The starting design is an antibody Fv modelled against the strands of a phage tail tube protein from Fibrobacteraceae, possibly a single domain of it. VH covers a mostly hydrophobic patch, while VL faces a more charged surface alongside.

Target: MSHFATYDHTKVNISINGIAITDFNGDVTIEKQGDDFEVTEGSNGSVERYRMVRKLYTVTLPMMQTSPQINAIEALRVADENTGAGPYPFAITDLNGAYVLMGKGWIKNMGTATKGRAGTARTITLDVKAEIAFEGA

Starting design: VH: EVQLVESGAEVKKPGSSVKVSCKASGGTSKIYFISWVRQAPGQGLEWMGRILPIFGAARYAQKFQGRVTITADESTSTAYMELSSLRSEDTAVYYCARLDYDTSGVALQYWGQGTTVTVSS VL: QSALTQPASVSGSLGQSVTISCTGTSSDVGLDYFVSWYQQHPGKAPNLMIYDTDRPSGVSNRFSGSKSGNTASLTISGLQAEDEADYYCSSQDDNENDVFGGGTKLTVL

Predicted starting complex, target first:
């Protein structure tokens, strides 16, 4: 028997350092960084191409401006900046689309804080180094 | 605590196939890999492939592409590695290894005891 | 030849420190992937000692891992006789296949 009671096939789960992130105002986006190859120009004008091995992803979290989760994420950024506490465990799972991204991430940008009545998301950006990056059919 | 128990030692003839099982007990994570790693006598570790059982997604080292099949049966918590067209060079200990992630990001890895496969005429 | 290069052997005296290196090409290790370190005693399955910079539960704090550029390092401080074993690094290549280094035999003098 499976150890979870119900598979919620519409649910995307996101965690940073074991903290579930749920207060979104918009879509979470995941983008693999960089090209598969980079070009290097030599001192004599020659051009060399080499394969870039990259399992780096940019993850964008559009957070509700009022979410206390923003404070938790900022605390992680500050700890990393001050002590090198990162990178932190990071996981995204979407079992409906057969998607997994797991590894370690760090906060790249906390986005713009908007004071007052805001209809816009606070867009927090992470870099994620993946151990597992799987997208099925 | 997860424990991995592999099937027993096998003696095979060249040209035949072997199927090694790896049964897990204890673990409940849905996101984990099962890897198969072999070690010929006096040699280093050689990765053969892995499977992500929740999605049935397997990958194989190029050296074994076409000869190896890795499968998993979630209902029995058992993974399988089948190697066909055996040669004497396939004589080795075959390990299964399971890599789990918890939500705090600590990688937890467990190894089977190894299955000795001897290929001799 | 493995895409991850380790010295064939290293040695150290009881109580001292040793460092085992693992060097890759830009396509395999050092830049974008986690590096794992395994210890293997004769006749036994490998044991994970370091995942990236993390020590699994039960692994002595005498073991530490680091990475700089295209080289990962396993450092063992306070050498003990039981540390005499083979050590393997592992990472992923650009096809997401795992790769092991050739292994390093540690001798404790």
């Amino acid at each position: 028997m499976s150890h979870f009671a119900t598979y919620d096939h519409t649910k995307v789960n996101i965690s940073i350092n074991g903290i579930a992130i749920t207060d979104f105002n918009g879509d979470v986006t995941i983008e693999k960084q960089g090209d598969d190859f980079e070009v290097t120009e030599g001192s004599n004008g020659s051009v060399e191409r080499y394969r870039m091995v990259r399992k780096l992803y940019t993850v964008t979290l559009p957070m509700m401006q009022t979410s206390p989760q923003i404070n938790a994420i900022e605390a992680l950024r500050v700890a990393d900046e001050n002590t090198g506490a990162g990178p932190y465990p990071f996981a995204i799972t979407d079992l409906n689309g057969a998607y997994v991204l797991m590894g370690k991430g760090w906060i790249k940008n906390m986005g713009t804080a908007t004071k007052g009545r805001a209809g816009t998301a606070r867009t927090i950006t992470l870099d994620v180094k993946a151990e597992i990056a799987f997208e099925g059919a | 605590e997860v424990q991995l128990v592999e099937s027993g030692a096998e003696v095979k003839k060249p040209g035949s196939s072997v199927k090694v099982s790896c049964k897990a007990s204890g673990g409940t994570s849905k996101i984990y890999f099962i890897s198969w790693v072999r070690q010929a006598p006096g040699q280093g570790l050689e990765w053969m492939g892995r499977i992500l059982p929740i999605f049935g997604a397997a990958r194989y080292a190029q050296k074994f592409q076409g000869r190896v099949t890795i499968t998993a049966d979630e209902s029995t918590s058992t993974a399988y590695m089948e190697l066909s067209s055996l040669r004497s060079e396939d004589t080795a200990v075959y390990y299964c290894a399971r890599l789990d992630y918890d939500t705090s990001g600590v990688a937890l890895q467990y190894w089977g005891q190894g299955t000795t496969v001897t290929v001799s005429s | 030849q493995s895409a991850l290069t380790q010295p064939a052997s290293v040695s150290g005296s009881l109580g001292q420190s040793v460092t085992i290196s693992c060097t890759g090409t830009s396509s395999d290790v050092g830049l974008d992937y986690f590096v794992s370190w395994y210890q293997q005693h004769p006749g036994k399955a490998p044991n994970l000692m370091i995942y990236d910079t993390d020590r699994p539960s039960g692994v002595s704090n005498r073991f530490s891992g680091s990475k700089s550029g295209n080289t990962a390092s396993l450092t063992i401080s306070g050498l003990q006789a039981e540390d005499e074993a083979d050590y393997y690094c592992s990472s992923q290549d650009d096809n997401e296949n795992d790769v092991f280094g050739g292994g390093t035999k540690l001798t404790v003098l």

All structures and binding effects here are computed, and experiments would be needed to confirm them. Numbering runs sequentially along each chain. Binder residues are marked VH or VL, and unmarked ones belong to the target.

At the outset, VH Phe55 rests against Leu95, Ala98, Val100 and Phe134, and VH Tyr101 against Met102, Glu131 and Ile132. VL Phe34 lies across Gly103, Lys104 and the stretch from Lys129 to Glu131, while acidic VL side chains pair with Arg51, Lys55 and Lys104. This is the initial working design, which a candidate replaces only by ranking above it.

The first candidate has asparagine in place of VH Thr28 and leucine in place of VL Asp93. The predicted effect on binding is neutral. Neither position makes lasting contact with the target before or after, which probably explains the indifference. The working design stays as it is.

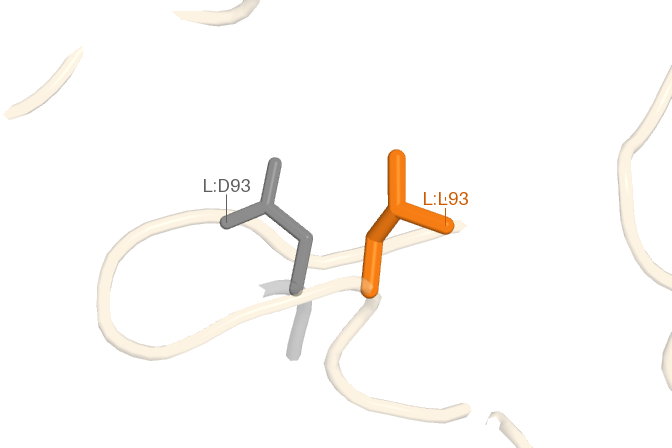
Leucine in place of VL Asp93, with no target residue near enough to draw; close-ups show the old side chain in gray, the new one in orange and target residues in blue. The close-ups each come from a single predicted structure, whose polar contacts are dashed; the discussion ignores those that don't recur across predictions.

With tryptophan in place of VL Phe34 and threonine in place of VL Asp94, binding would probably be about the same. The larger ring only grazes Lys55 and Glu131, threonine gives up the salt bridge to Arg51, and VL Asp52 loses its bridge to Lys104. The contacts do not explain why these losses cost so little. Neither change is kept.

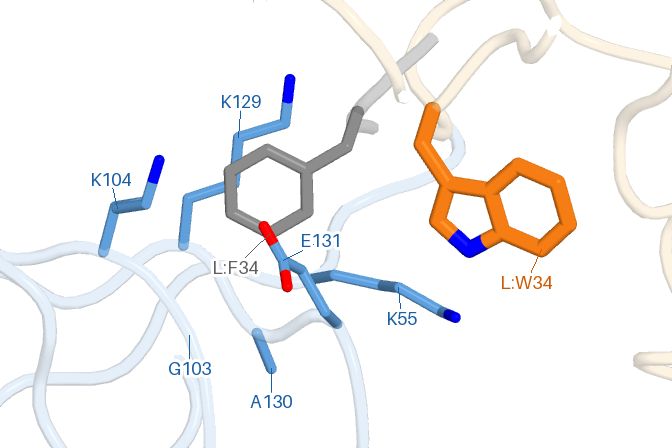
Tryptophan in place of VL Phe34, shown with Lys55, Lys104, Lys129 and Glu131.

For phenylalanine in place of VH Tyr101 and glutamate in place of VL Asp52, predicted binding is higher. The ring still meets Met102, Glu131 and Ile132 without its hydroxyl, and the longer acid pairs with Lys129 instead of Lys104. A less polar ring may suit those largely greasy neighbours, though the two changes cannot be separated. Both enter the working design.

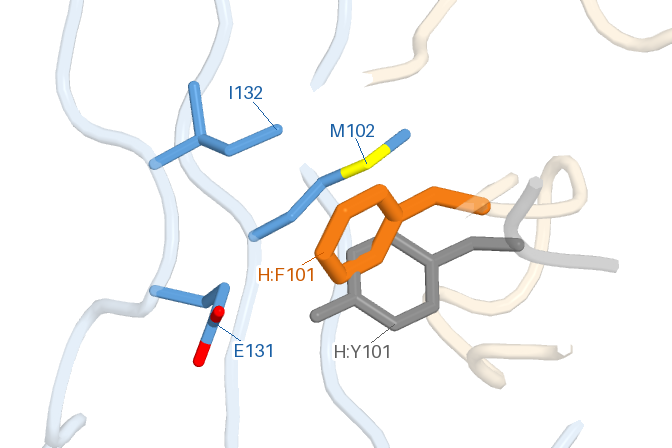
Phenylalanine in place of VH Tyr101, shown with Met102, Glu131 and Ile132.

The next candidate puts glutamine in place of VH Phe55, leucine in place of VH Phe101 and isoleucine in place of VL Tyr51. Predicted affinity goes down. No reliable bound arrangement emerges, so only the old contacts offer clues: both phenylalanines lay on the hydrophobic patch, and the framework tyrosine hydrogen-bonded to Glu131, which isoleucine's side chain cannot do. Any of these could matter, and all three changes are dropped.

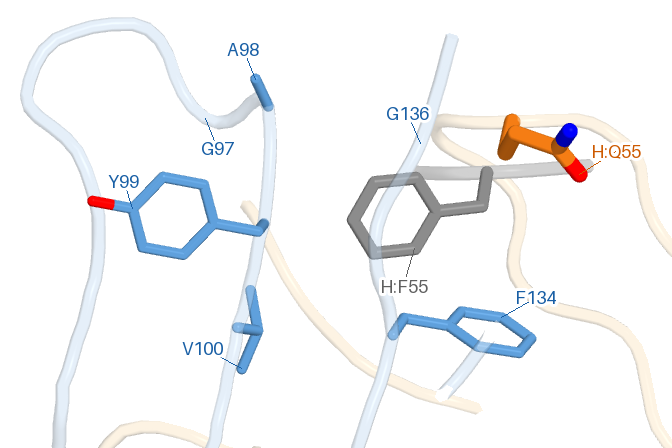
Glutamine in place of VH Phe55, laid onto the earlier pose beside Ala98, Tyr99, Val100 and Phe134.

Carrying valine in place of VH Ile31, valine in place of VH Phe101 and glycine in place of VH Ser104, the binder is predicted to hold the target more strongly than the working design does. The pose shifts, with both valines touching Thr93 and VH Val101 retaining Met102. The glycine, like the serine, only skims the surface. VH Leu99 now reaches Met102 and VH Phe55 trades Val100 for Leu95, although VL Glu52 loses its salt bridge. Smaller side chains may let the loops settle better against the strands. All three carry forward.

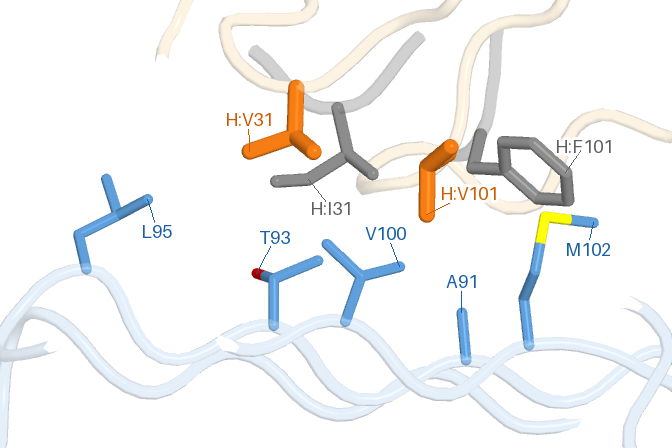
Valines in place of VH Phe101 and VH Ile31 near Thr93, Val100 and Met102, with the old binder laid onto the new pose.

For the candidate with glutamate in place of VH Val31, isoleucine in place of VL Gln92 and leucine in place of VL Asp94, computed affinity declines. In a shifted pose, the glutamate hydrogen-bonds to Asn13 but also lies against Thr93 and Leu95, perhaps an awkward home for a charge. The isoleucine gives up a hydrogen bond to the Glu131 backbone and gains Ile132, while the leucine finds Val53. No single change can be blamed, and none is kept.

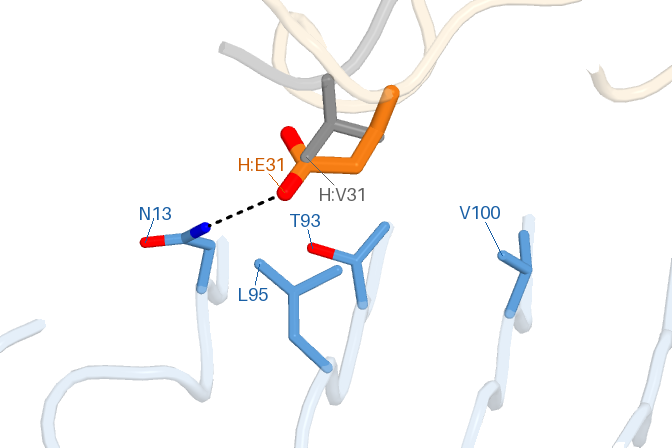
Glutamate in place of VH Val31, shown with Asn13, Thr93, Leu95 and Val100.

The modelled effect of isoleucine in place of VH Val106 and glutamine in place of VL Asp32 is negative. The backbone hydrogen bond between VL position 32 and Lys129 survives, but the binder moves, taking VH position 106 from Pro89 to Lys104 and Glu131. VH Leu99 leaves Met102 and VL Tyr51 loses its hydrogen bond to Glu131, which may outweigh the contacts gained elsewhere. The working design stands.

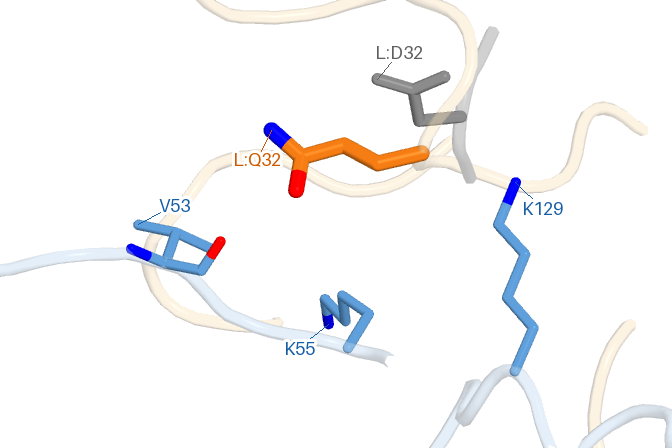
Glutamine in place of VL Asp32, shown with Val53, Lys55 and Lys129.

With tryptophan in place of VH Phe55 and phenylalanine in place of VH Val101, binding would probably be compromised. As the pose adjusts, tryptophan picks up Tyr99 and Val100 but loses Phe134, and the new phenylalanine keeps Met102 but loses Thr93. Extra bulk seems to spoil the fit even on a hydrophobic surface. The pair is set aside.

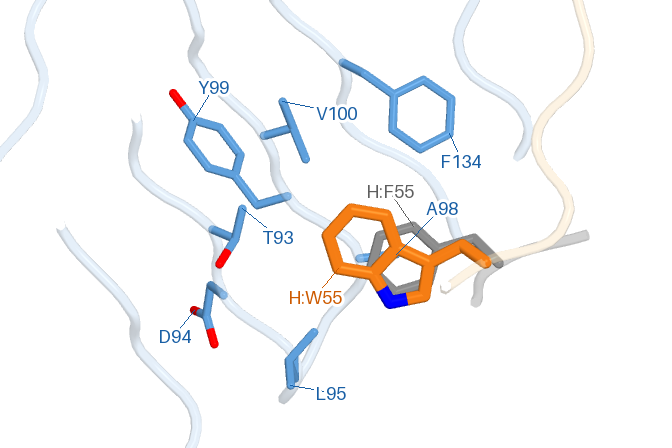
Tryptophan in place of VH Phe55, shown with Leu95, Ala98, Tyr99, Val100 and Phe134.

For isoleucine in place of VH Asp102 and serine in place of VL Asp32, expected binding is lower. The isoleucine makes a backbone hydrogen bond with Ser15, where the aspartate only brushed Thr93. The serine, however, loses the hydrogen bond to Lys129, and VH Val106 comes away from Pro89. Removing an acid near the target's lysines may contribute. Neither change is adopted.

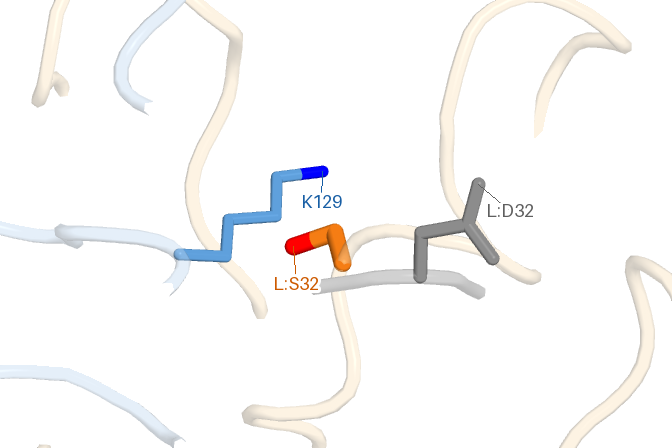
Serine in place of VL Asp32 near Lys129, with the old binder laid onto the new pose.

Another candidate combines threonine in place of VH Asp102, tyrosine in place of VL Phe34 and glycine in place of VL Glu96. Predicted affinity goes down sharply, and the binder cannot be placed with confidence. VL Glu96 supplied a salt bridge to Lys55 and a hydrogen bond to the Ala133 backbone, and glycine has no side chain for either. The tyrosine also adds a hydroxyl to a ring with many close neighbours. Both are plausible causes, whereas the VH aspartate had little contact to lose. The candidate is discarded.

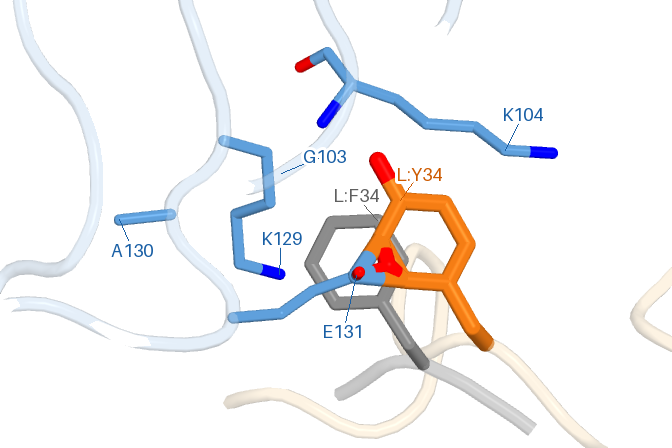
Tyrosine in place of VL Phe34, shown with Gly103, Lys104, Lys129, Ala130 and Glu131.

Carrying glutamine in place of VH Gly105 and aspartate in place of VL Glu52, the binder forms a stronger modelled interaction than the working design. Glutamine leans on Pro89, whereas glycine hardly reached Met102. The shorter acid, a return to the starting residue, turns a simple contact with Lys104 into a salt bridge. The pose also shifts, bringing VH Phe33 and VH Val101 onto Val100 and giving VH Asp102 a backbone hydrogen bond with Ser15. Either change could be responsible, and both are kept.

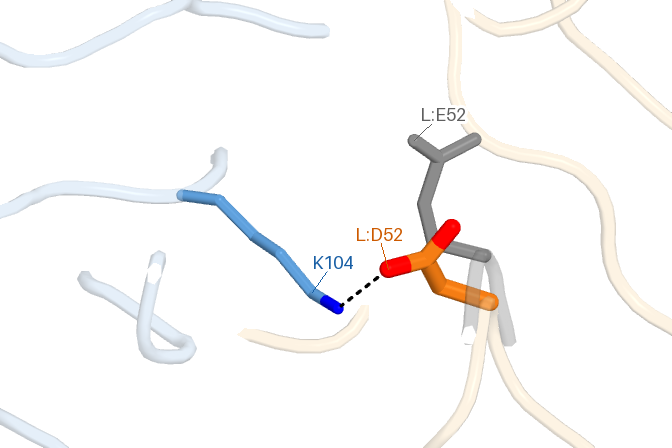
Aspartate in place of VL Glu52, shown with Lys104.

For the candidate with leucine in place of VH Phe55 and tyrosine in place of VL Leu31, predicted affinity declines. The new leucine retains Ala98 but loses Leu95 and Phe134. VL position 31 has no lasting contact in either form, so the missing VH ring is the likelier cause. The working design is unchanged.

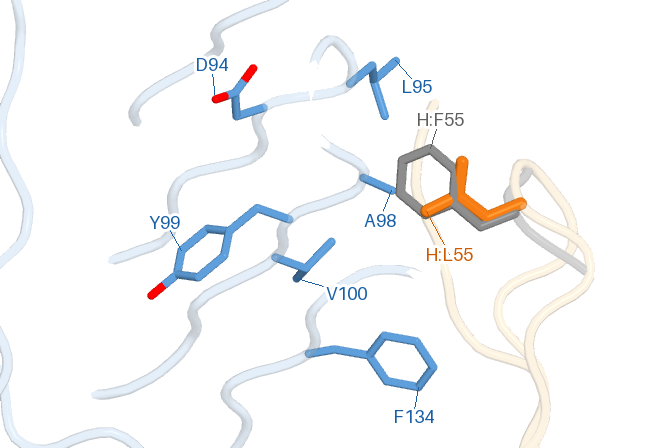
Leucine in place of VH Phe55, shown with Leu95, Ala98, Val100 and Phe134.

The computed effect of methionines in place of VH Phe55 and VH Thr103 is strongly negative. VH Met55 touches Ala98 and Gly136 but misses Leu95 and Phe134, suggesting that a flexible chain stands in poorly for the flat ring. VH Met103 loses the threonine's faint contact with Pro89. Across the interface, VL Tyr51 also loses its hydrogen bond to Glu131 and VL Phe34 leaves Pro87, which may add to the damage. Neither methionine stays.

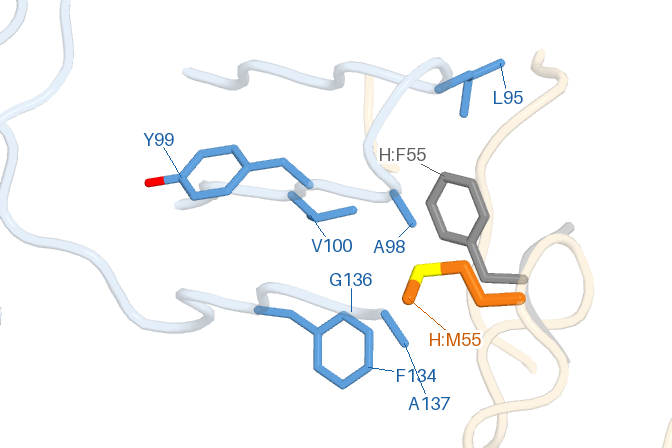
Methionine in place of VH Phe55, shown with Leu95, Ala98, Phe134 and Gly136.

With tyrosine in place of VH Val31 and tryptophan in place of VH Val101, binding would probably be weakened. Tyrosine keeps Thr93 and adds Met102, while tryptophan trades Thr93 and Val100 for Gly103 and Glu131. The large rings appear to push the binder into another pose, where some contacts form but VH Phe33 loses Val100, VH Leu99 loses Met102 and VH Asp102 loses Ser15. The valines remain.

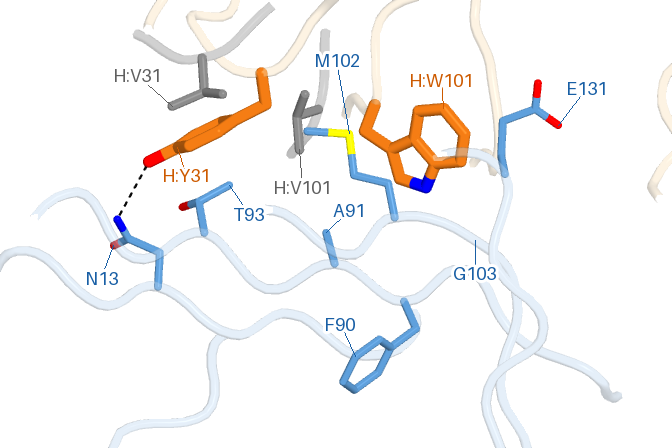
Tryptophan in place of VH Val101 and tyrosine in place of VH Val31, shown with Thr93, Met102, Gly103 and Glu131.

For arginine in place of VL Asp54 and isoleucine in place of VL Gln92, predicted binding is higher. Reversing the charge sacrifices a salt bridge to Lys104, but the long arginine hydrogen-bonds to Asn17 and lies along Pro89. Isoleucine fits against Glu131 and Ile132, which glutamine was only grazing, and VL Tyr33 gains Lys129. The same isoleucine appeared in a lower-ranked candidate, so its value may depend on the pose and the changes that accompany it. Both join the working design.

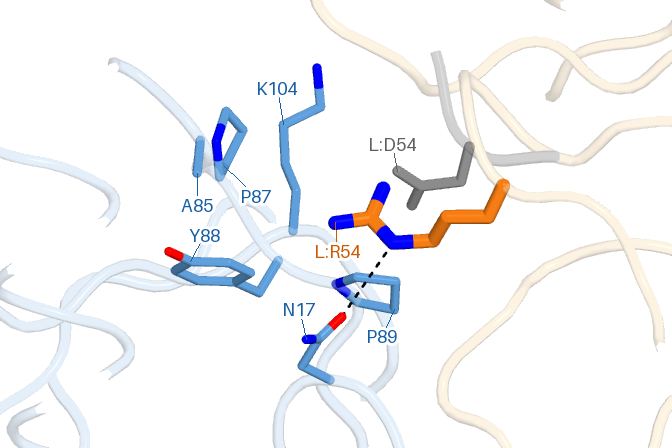
Arginine in place of VL Asp54, shown with Asn17, Pro87, Pro89 and Lys104.

That candidate is the best of the series, with a confidently modelled interface and predicted binding far better than at the start. It differs from the starting design by VH Val31, VH Val101, VH Gly104, VH Gln105, VL Arg54 and VL Ile92.

Final design: VH: EVQLVESGAEVKKPGSSVKVSCKASGGTSKVYFISWVRQAPGQGLEWMGRILPIFGAARYAQKFQGRVTITADESTSTAYMELSSLRSEDTAVYYCARLDVDTGQVALQYWGQGTTVTVSS VL: QSALTQPASVSGSLGQSVTISCTGTSSDVGLDYFVSWYQQHPGKAPNLMIYDTRRPSGVSNRFSGSKSGNTASLTISGLQAEDEADYYCSSIDDNENDVFGGGTKLTVL

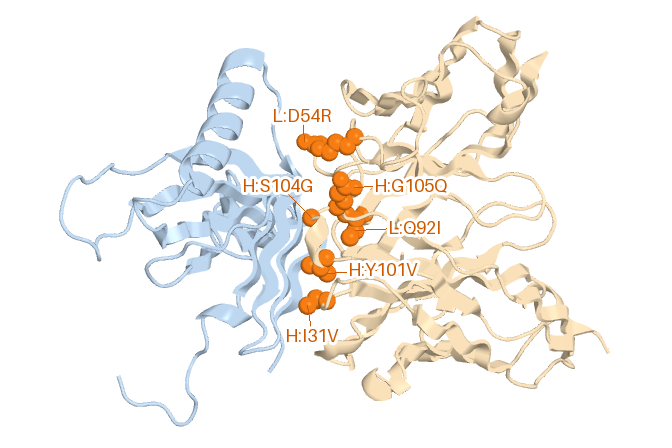
The whole final complex, with the target in pale blue, the binder in pale orange and side chains that differ from the start as orange spheres.

On this target's hydrophobic patch, the predictions favor nonpolar side chains of well-matched size. That means phenylalanine at VH 55 to span Leu95, Ala98 and Phe134, and compact valines at VH 31 and VH 101 around Thr93, with VH Phe33, VH Leu99 and VH Val106 helping to cover Val100, Met102 and Ile132. Near Pro89, they favor long side chains with polar tips, as in VH Gln105 and VL Arg54.

On the charged side, the favored arrangement has VL Phe34 spread between Pro89, Lys104 and Glu131, a hydrogen bond from VL Tyr51 to Glu131, a nonpolar VL Ile92 against Ile132, and an acid at VL 96 for Lys55. Because the changes always come in groups, each preference is an inference. Taken together, the predictions argue against replacing VH Phe55, putting large rings at VH 31 or VH 101, adding a negative charge at VH 31, or removing the acids at VL 32 and VL 96.